# A minibinder for 5-formyltetrahydrofolate cyclo-ligase

The starting design is a 68-residue minibinder that rests its first and third helices against 5-formyltetrahydrofolate cyclo-ligase from Burkholderiales, at a site made mostly of loops. Every structure and outcome here comes from computer prediction, and binding has not been measured.

Target: MSEPSSPPSATPPSPAPAAPAAGDDRAALRQRLLQARSAWAETPRFAPAQQQVQAQLMRALEKLEPHCLGVYWPLAGEFNPRDAALQAKALWGCRLALPFARKSPREMQFLAWDGETPSRQDECGILTAQGEPTVPDVVLVPCVGFTDEGFRLGYGGGYFDRYLAAHPEVTAVGLGWALGRLTEAELKPQAHDQPLVGVITEGDS

Starting design: MKKLSKEEKKEFYAFLKDLKRAAANGDVSPEELEEVIEKYKKFVEENPDEEDLAELFEKVINYVKKNA

Computed backbone of the complex, before any changes:
């Protein structure tokens, strides 16, 4: 009998109680969720999920009655809010705005948007409007991850968190996918995080 | 009964946001929780047509209770 020196027989530490520092955990969590989103967005379920979120968003906007709706230009795999924004403008006459993110300092503002495909990029490379600065009363926020309470995991730049902290009167509604739902133990909200009113997903009827 | 105005809804959502953030930070005392529960009861009595907002308020109160 010569099993060579076996690996240490110590039971590996329980992974749950040794949660590492939030910064490293959030980056890894973000990467995992983005990879899952990319894979899921390639499936046939993506298009019907878009329709489900669109319908729910239109019902929410009817109740919220925005004067000015802050929208986002969608990245691949995100819910695309463009049709809902155009419908809200046509049906209720609300103004539209798109964000402009800067890097030095890291801050975000909204620029008035006519609803047409934009022709310029902000400093983060996202298409945006050329209109005057404005402050929307309702803002749509894309979520990589989120909790049922409305705490959000974004892309890591903190742009929406800083914006919402600076504009406490803004009503912020999250848009995400069921695969992005997290527990508070997974997300570990920080003291400066601003919770959203709620997050609309394809699973919410 | 009148529905809340847009400005009143905006203030309501801001209040719930601040309450959730305070609860997540452990910053809601038992006395403050009692005050919020009384505000909820008055809200339901005074705004019977705002069922969706009352439901949202109740969800936030339950979150505060879990974190109190």
């Amino acid at each position: 009998m010569s099993e060579p020196s076996s690996p240490p027989s110590a039971t590996p530490p329980s992974p749950a109680p040794a949660a590492p520092a939030a910064g490293d955990d959030r980056a890894a969590l973000r990467q995992r969720l983005l990879q899952a989103r990319s894979a899921w967005a390639e499936t046939p379920r993506f298009a019907p999920a878009q329709q489900q979120v669109q319908a729910q968003l239109m019902r929410a906007l009817e109740k919220l009655e925005p004067h000015c709706l802050g929208v986002y230009w969608p990245l691949a795999g995100e819910f695309n809010p463009r049709d809902a924004a155009l419908q809200a403008k046509a049906l209720w006459g609300c103004r539209l705005a798109l964000p402009f993110a800067r890097k030095s300092p890291r801050e975000m503002q909204f620029l008035a948007w006519d609803g047409e495909t934009p022709s310029r990029q902000d400093e983060c490379g996202i298409l945006t409007a050329q209109g005057e600065p404005t402050v929307p009363d309702v803002v749509l926020v894309p979520c990589v991850g989120f909790t049922d309470e409305g705490f959000r995991l974004g892309y890591g730049g903190g742009y929406f968190d800083r914006y919402l902290a600076a504009h406490p009167e803004v009503t912020a509604v999250g848009l995400g996918w069921a695969l992005g739902r997290l527990t508070e133990a997974e997300l570990k909200p920080q003291a400066h995080d601003q919770p959203l009113v709620g997050v609309i997903t394809e699973g919410d009827s | 009964m009148k529905k809340l105005s847009k400005e009143e809804k905006k203030e309501f959502y801001a209040f719930l946001k601040d309450l959730k953030r305070a609860a997540a930070n452990g910053d809601v005392s038992p006395e403050e929780l009692e005050e919020v529960i009384e505000k909820y009861k008055k809200f339901v009595e005074e705004n019977p047509d705002e069922e969706d907002l009352a439901e949202l308020f109740e969800k936030v109160i339950n979150y505060v209770k879990k974190n109190a």

Along the binder's first helix, Lys6, Lys17 and Lys20 hydrogen-bond to the target's backbone, while Tyr13 lies against target Leu64, Thr171 and Val197. From the third helix, Asp52 forms a salt bridge with target Lys63, and binder Tyr63 hydrogen-bonds to target Glu184.

All replacements are in the binder. Each design is compared with the parent sequence, the best so far, which carries on unless a new one is named.

## Lys6Glu/Lys17Glu/Tyr63Lys

What happens when two lysines turn acidic and a tyrosine turns basic?

Prediction: The design is expected to hurt badly, and cannot be placed reliably. The lysines hydrogen-bond to the backbone of target Glu65 and Pro168, where glutamate could not act as a donor. Losing the tyrosine ring may also matter.

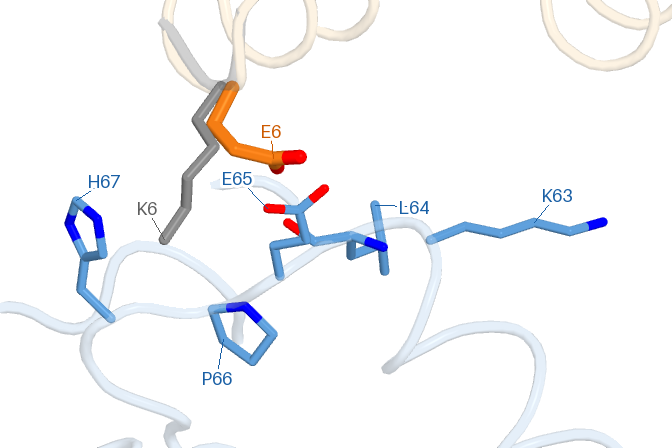
Lys6Glu overlaid on the parent pose near target Glu65 and His67, with the old side chain gray, the new orange and target residues blue. In every panel, a dashed line is a polar contact in that particular model; a bond that most other predictions lack is treated as absent in the text.

## Tyr13Leu

Can leucine stand in for this first-helix tyrosine?

Prediction: Tyr13Leu is predicted to destabilize the complex severely, leaving its arrangement uncertain. Although hydrophobic, leucine is shorter and has no hydroxyl, so it may fail to span target Leu64, Thr171 and Val197.

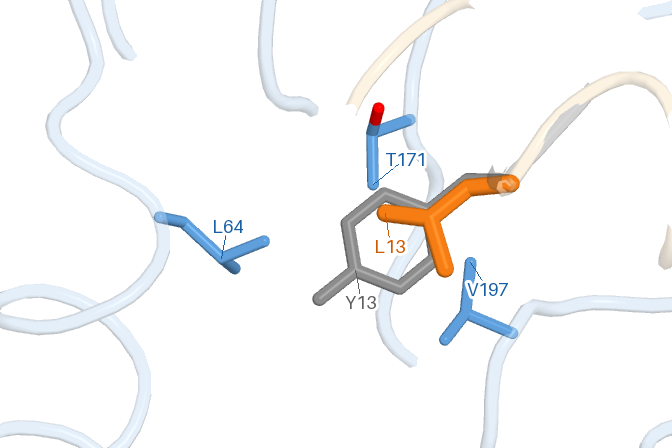
Tyr13Leu on the parent pose, with target Leu64, Thr171 and Val197.

## Lys10Gln/Lys20Met/Leu56Phe

What about fewer charges on the first helix and more bulk on the third?

Prediction: These replacements are predicted to diminish binding sharply, with no dependable placement. Methionine cannot reproduce Lys20's hydrogen bonds to the backbone of target Glu149 and Leu196, though the changes beside target Glu169 and Val197 could contribute.

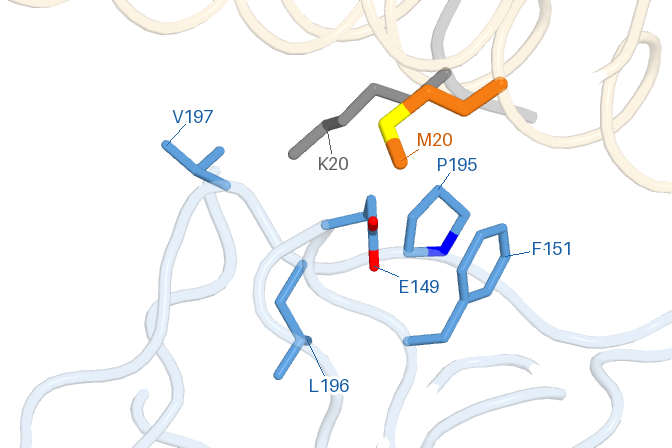
Lys20Met near target Glu149, Pro195 and Leu196.

## Lys9Arg

Does it matter which basic residue occupies this first-helix position?

Prediction: Lys9Arg is expected to hurt greatly. Lys9 only grazes target Lys63 and arginine keeps its charge, so the contacts do not explain why the binder's position becomes uncertain.

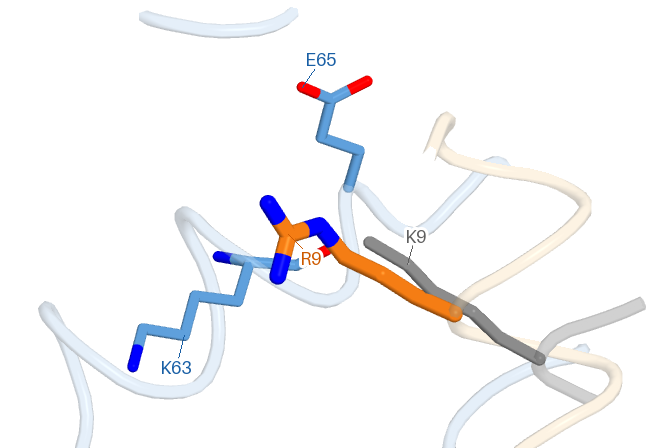
Lys9Arg beside target Lys63 and Glu65.

## Lys9Glu/Tyr13His/Lys20Val/Arg21Lys

How does the first helix fare with shorter side chains and a reversed charge?

Prediction: The combination is predicted to destabilize the complex markedly, and no clear binding mode emerges. Plausible causes include a smaller ring against target Leu64 and valine's inability to make Lys20's hydrogen bonds.

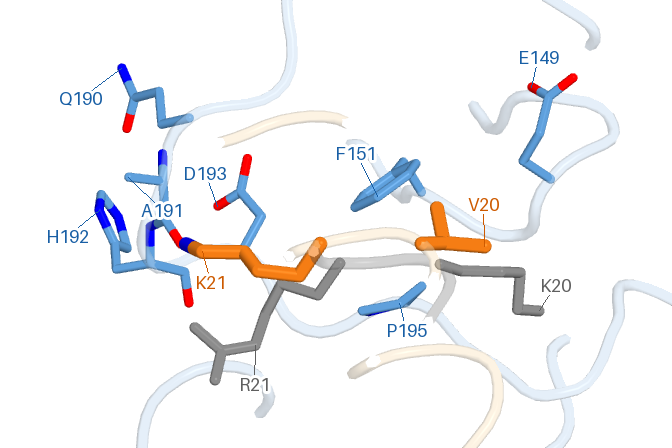
Arg21Lys/Lys20Val on the parent pose, near target Glu149 and Pro195.

## Lys17Asn/Lys20Arg/Asn25Ser

What if polar residues late in the first helix change but stay polar?

Prediction: This design is predicted to diminish binding greatly. Arg20 keeps the backbone bonds, Ser25 still meets target Ala191, and binder Lys66 gains a salt bridge to target Glu149. The shorter Asn17, however, loses the backbone bond to target Pro168, a possible cause that is not tested alone.

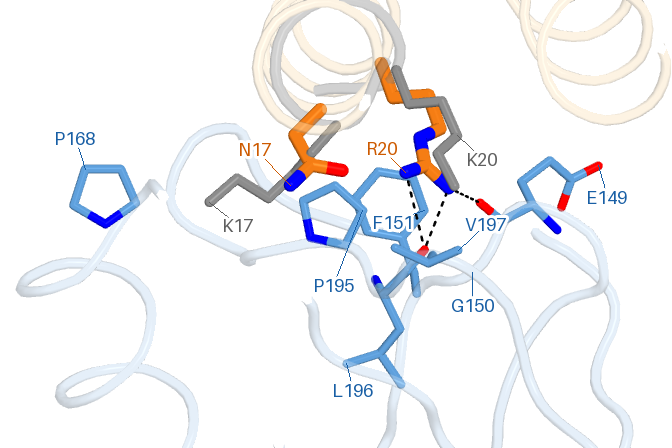
Lys20Arg/Lys17Asn with target Glu149, Pro168 and Pro195.

## Lys17Glu/Lys20Met/Tyr63Glu

How does a more acidic binding face do?

Prediction: It is expected to hurt severely, leaving no trustworthy pose. Two donors to the target's backbone disappear, and binder Glu63 may be repelled by target Glu149 and Glu184.

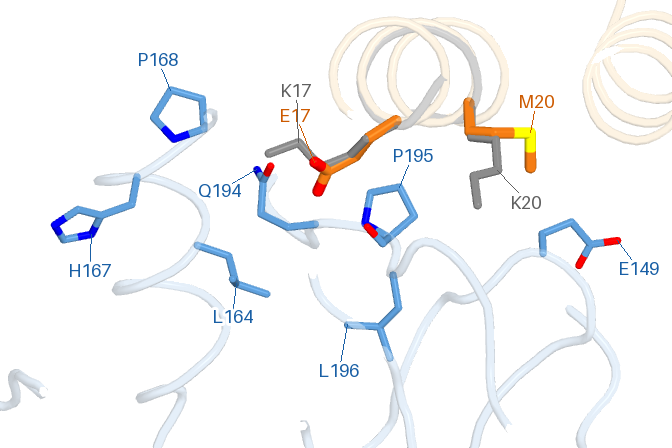
Lys20Met/Lys17Glu on the parent pose, near target Glu149 and Pro168.

## Lys20Tyr/Ala24Val/Asn25Leu

Does hydrophobic bulk suit the end of the first helix?

Prediction: These replacements are predicted to destabilize the complex strongly, and its geometry is unresolved. Tyrosine probably cannot mimic Lys20's bonds, while valine and leucine might crowd target Phe151 and Ala191.

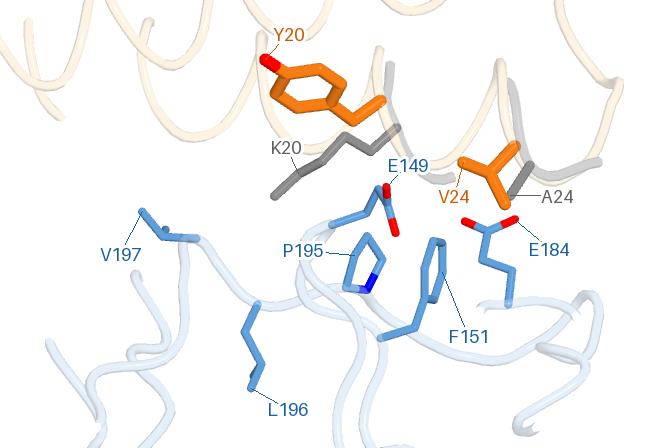
Lys20Tyr/Ala24Val on the parent pose, near target Glu149 and Phe151.

## Lys6Arg

What does arginine do near the start of the first helix?

Prediction: Lys6Arg is predicted to boost binding. It keeps the hydrogen bonds to target His67 and the Glu65 backbone and adds a salt bridge to target Asp137, probably because its broad guanidinium group reaches more partners. This becomes the parent sequence.

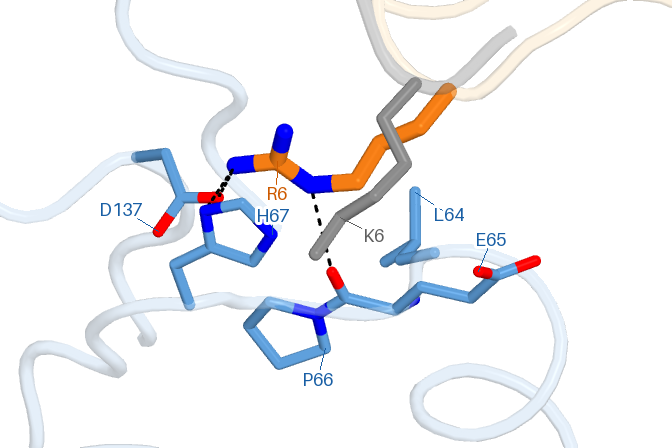
Lys6Arg with target Glu65, His67 and Asp137.

## Lys10Arg/Lys20Arg/Ala24Lys/Ala68Leu

What comes of longer, basic side chains on the first helix and a terminal leucine?

Prediction: Together they are expected to help, and they enter the parent sequence. Where Lys10 made only glancing contacts, Arg10 bonds to the backbone of target Leu64 and pairs with target Asp137. Arg20 keeps its backbone bonds, Lys24 reaches target Pro189 as well as Phe151, and Leu68 makes no lasting contact.

Binder Lys3 and Lys9 gain salt bridges to target Glu65, while binder Arg21 leaves target Pro195. Better charge pairing may explain the gain, but no replacement is isolated.

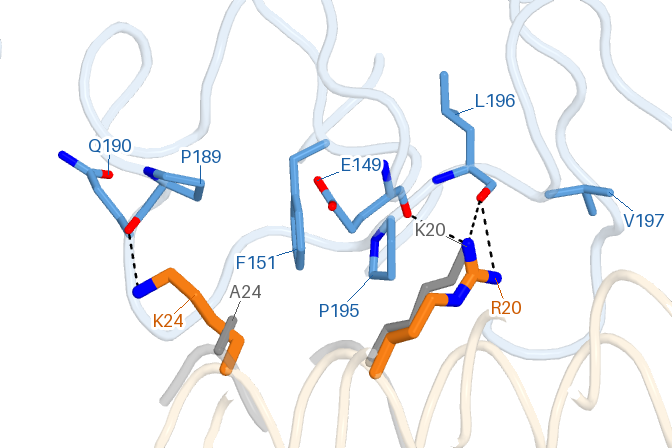
Lys20Arg/Ala24Lys with target Glu149, Phe151 and Pro189.

## Ser29Thr

Does an extra methyl group in a binder loop matter?

Prediction: Ser29Thr is expected to leave binding about the same. Neither residue steadily touches the target. Binder Lys3 loses its salt bridge to target Glu65, which suggests that pairing is dispensable. The replacement is not kept.

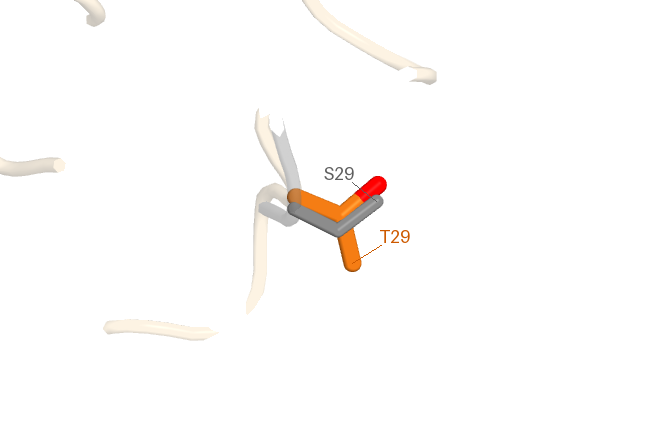
Ser29Thr, with no target residue close enough to show.

## Arg10Val/Lys17Arg/Tyr63Arg

What if arginine leaves one position and appears at two others?

Prediction: The design is predicted to diminish binding steeply, and its placement is unreliable. Valine cannot form Arg10's bonds to target Leu64 and Asp137, and the ring beside target Glu184 is gone. Each replacement's share is unknown.

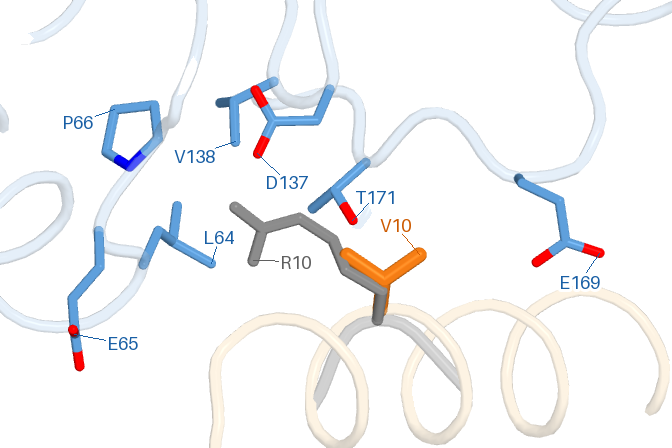
Arg10Val on the parent pose, near target Leu64 and Asp137.

## Arg6Ser/Tyr13Ile/Arg20Phe/Leu56Val

Can serine and hydrophobic residues serve across the interface?

Prediction: This set is expected to hurt greatly, with no convincing fit. Likely costs are the loss of Arg6's salt bridge to target Glu65, Arg20's backbone bonds and Tyr13's ring.

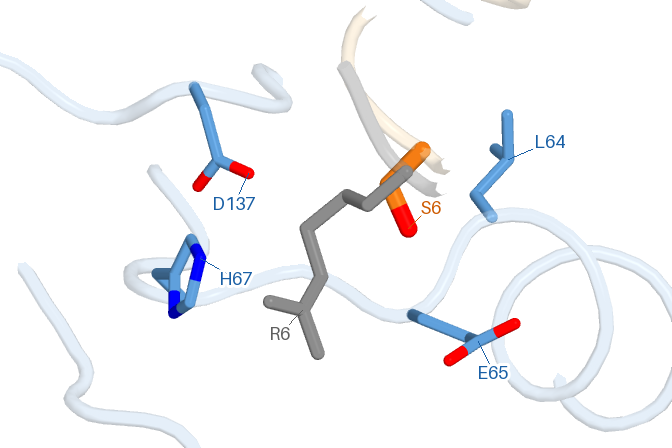
Arg6Ser on the parent pose, near target Glu65 and His67.

## Arg10Leu

How does a hydrophobic side chain compare at this first-helix position?

Prediction: Arg10Leu is predicted to destabilize the complex. Leucine rests against target Thr171 but gives up the bonds to Leu64 and Asp137. Binder Arg6 shifts its salt bridge from target Glu65 to Asp137, and binder Lys3 also releases Glu65. The new packing apparently cannot repay the lost polar contacts.

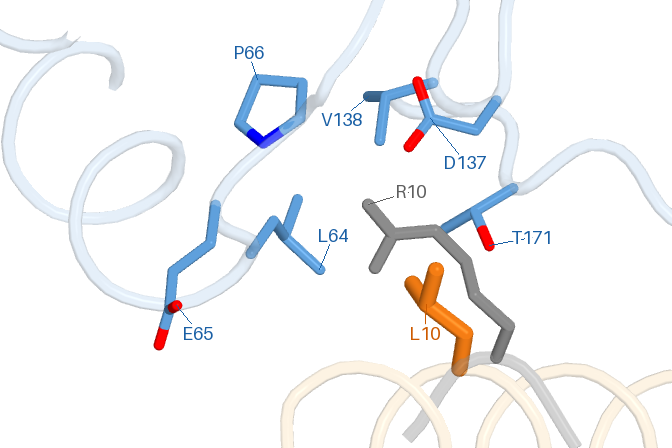
Arg10Leu with target Leu64, Asp137 and Thr171.

## Lys9Gln/Tyr13Phe/Arg20His/Arg21His

What follows when the first helix sheds positive charge and a hydroxyl?

Prediction: The replacements are predicted to diminish binding drastically, leaving the pose in doubt. Glutamine cannot keep Lys9's salt bridge to target Glu65, and the histidines may fall short of target Leu196 and Gln194. The hydroxyl's role cannot be separated out.

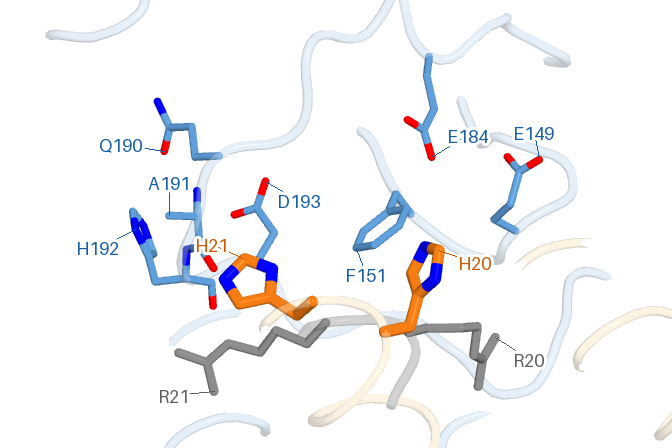
Arg20His/Arg21His on the parent pose, near target Glu149 and Ala191.

## Ala14Gly/Lys17Gly/Asn25Asp

How does the first helix respond to two glycines and an aspartate?

Prediction: They are expected to hurt badly, and the binder finds no clear position. Glycine tends to loosen helices and removes Lys17's bond to target Pro168. Aspartate may also forfeit Asn25's backbone bond to target Ala191.

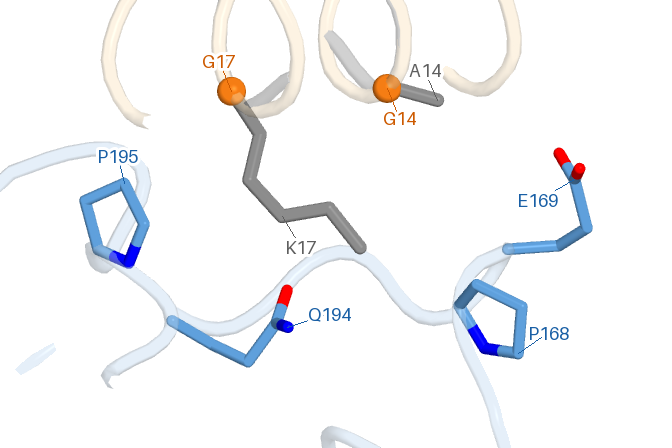
Lys17Gly/Ala14Gly on the parent pose, near target Pro168 and Glu169.

## Lys3Arg/Arg6Asn/Arg10Gln/Tyr13Arg

What if the arginines near the binder's amino terminus are relocated?

Prediction: This is predicted to destabilize the complex severely, with no reliable arrangement. Neutral amides cannot form salt bridges to target Glu65 and Asp137, and Arg13 would bring charge to a largely hydrophobic patch. Either could contribute.

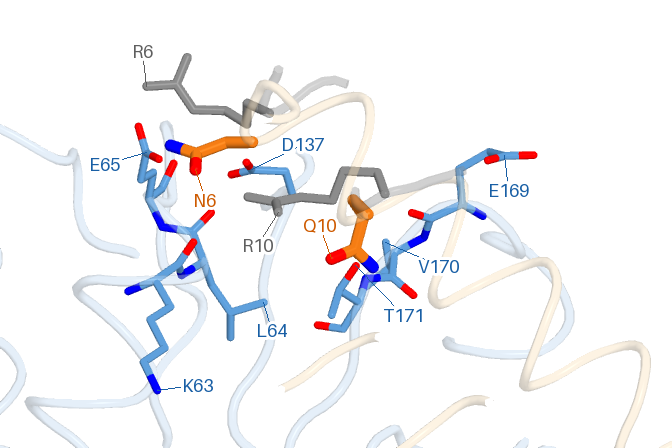
Arg10Gln/Arg6Asn on the parent pose, near target Glu65 and Asp137.

## Lys3Ile/Lys17Arg/Arg20Lys

What happens when lysine and arginine trade places and a loop lysine turns hydrophobic?

Prediction: The design is predicted to stabilize the complex, and becomes the parent sequence. Arg17 keeps its backbone bond and adds packing against target Pro168 and Gln194. Lys20 bonds to the backbone of target Val197 as well as Glu149 and Leu196. Together these seem to outweigh the loss of Lys3's salt bridge and of some third-helix packing against target Lys63 and Phe151.

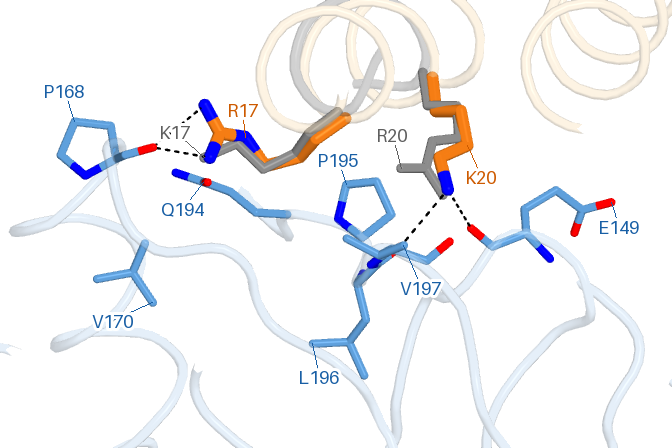
Arg20Lys/Lys17Arg with target Glu149, Pro168, Gln194 and Val197.

## What does this target want from a binder?

The best design carries Lys3Ile/Lys6Arg/Lys10Arg/Lys17Arg/Ala24Lys/Ala68Leu. Its interface is confidently modelled, and the replacements together are predicted to boost binding greatly over the start.

Final design: MKILSREEKREFYAFLRDLKRAAKNGDVSPEELEEVIEKYKKFVEENPDEEDLAELFEKVINYVKKNL

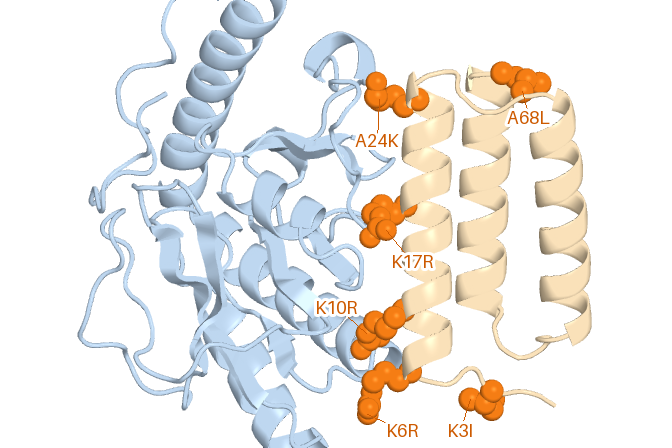
The final complex, with the target pale blue, the binder pale orange and side chains that differ from the start as orange spheres.

The predictions favor a helix whose long, basic side chains reach the target's exposed backbone and acidic residues. On the binder, that means arginine at 6 and 10 and lysine at 9, facing target Glu65 and Asp137. Binder positions 17 and 20 take lysine or arginine, with Arg17 and Lys20 in the best design.

Binder Tyr13 covers the patch around target Leu64 and Val197. Binder Arg21, Lys24, Asn25, Asp52 and Tyr63 complete the interface, although none of these five is tested alone.

The predictions disfavor leucine at binder position 10 or 13, and even the conservative arginine at 9. They also weigh against acidic, short or hydrophobic residues at 6, 17 and 20, though that evidence comes only from combined replacements.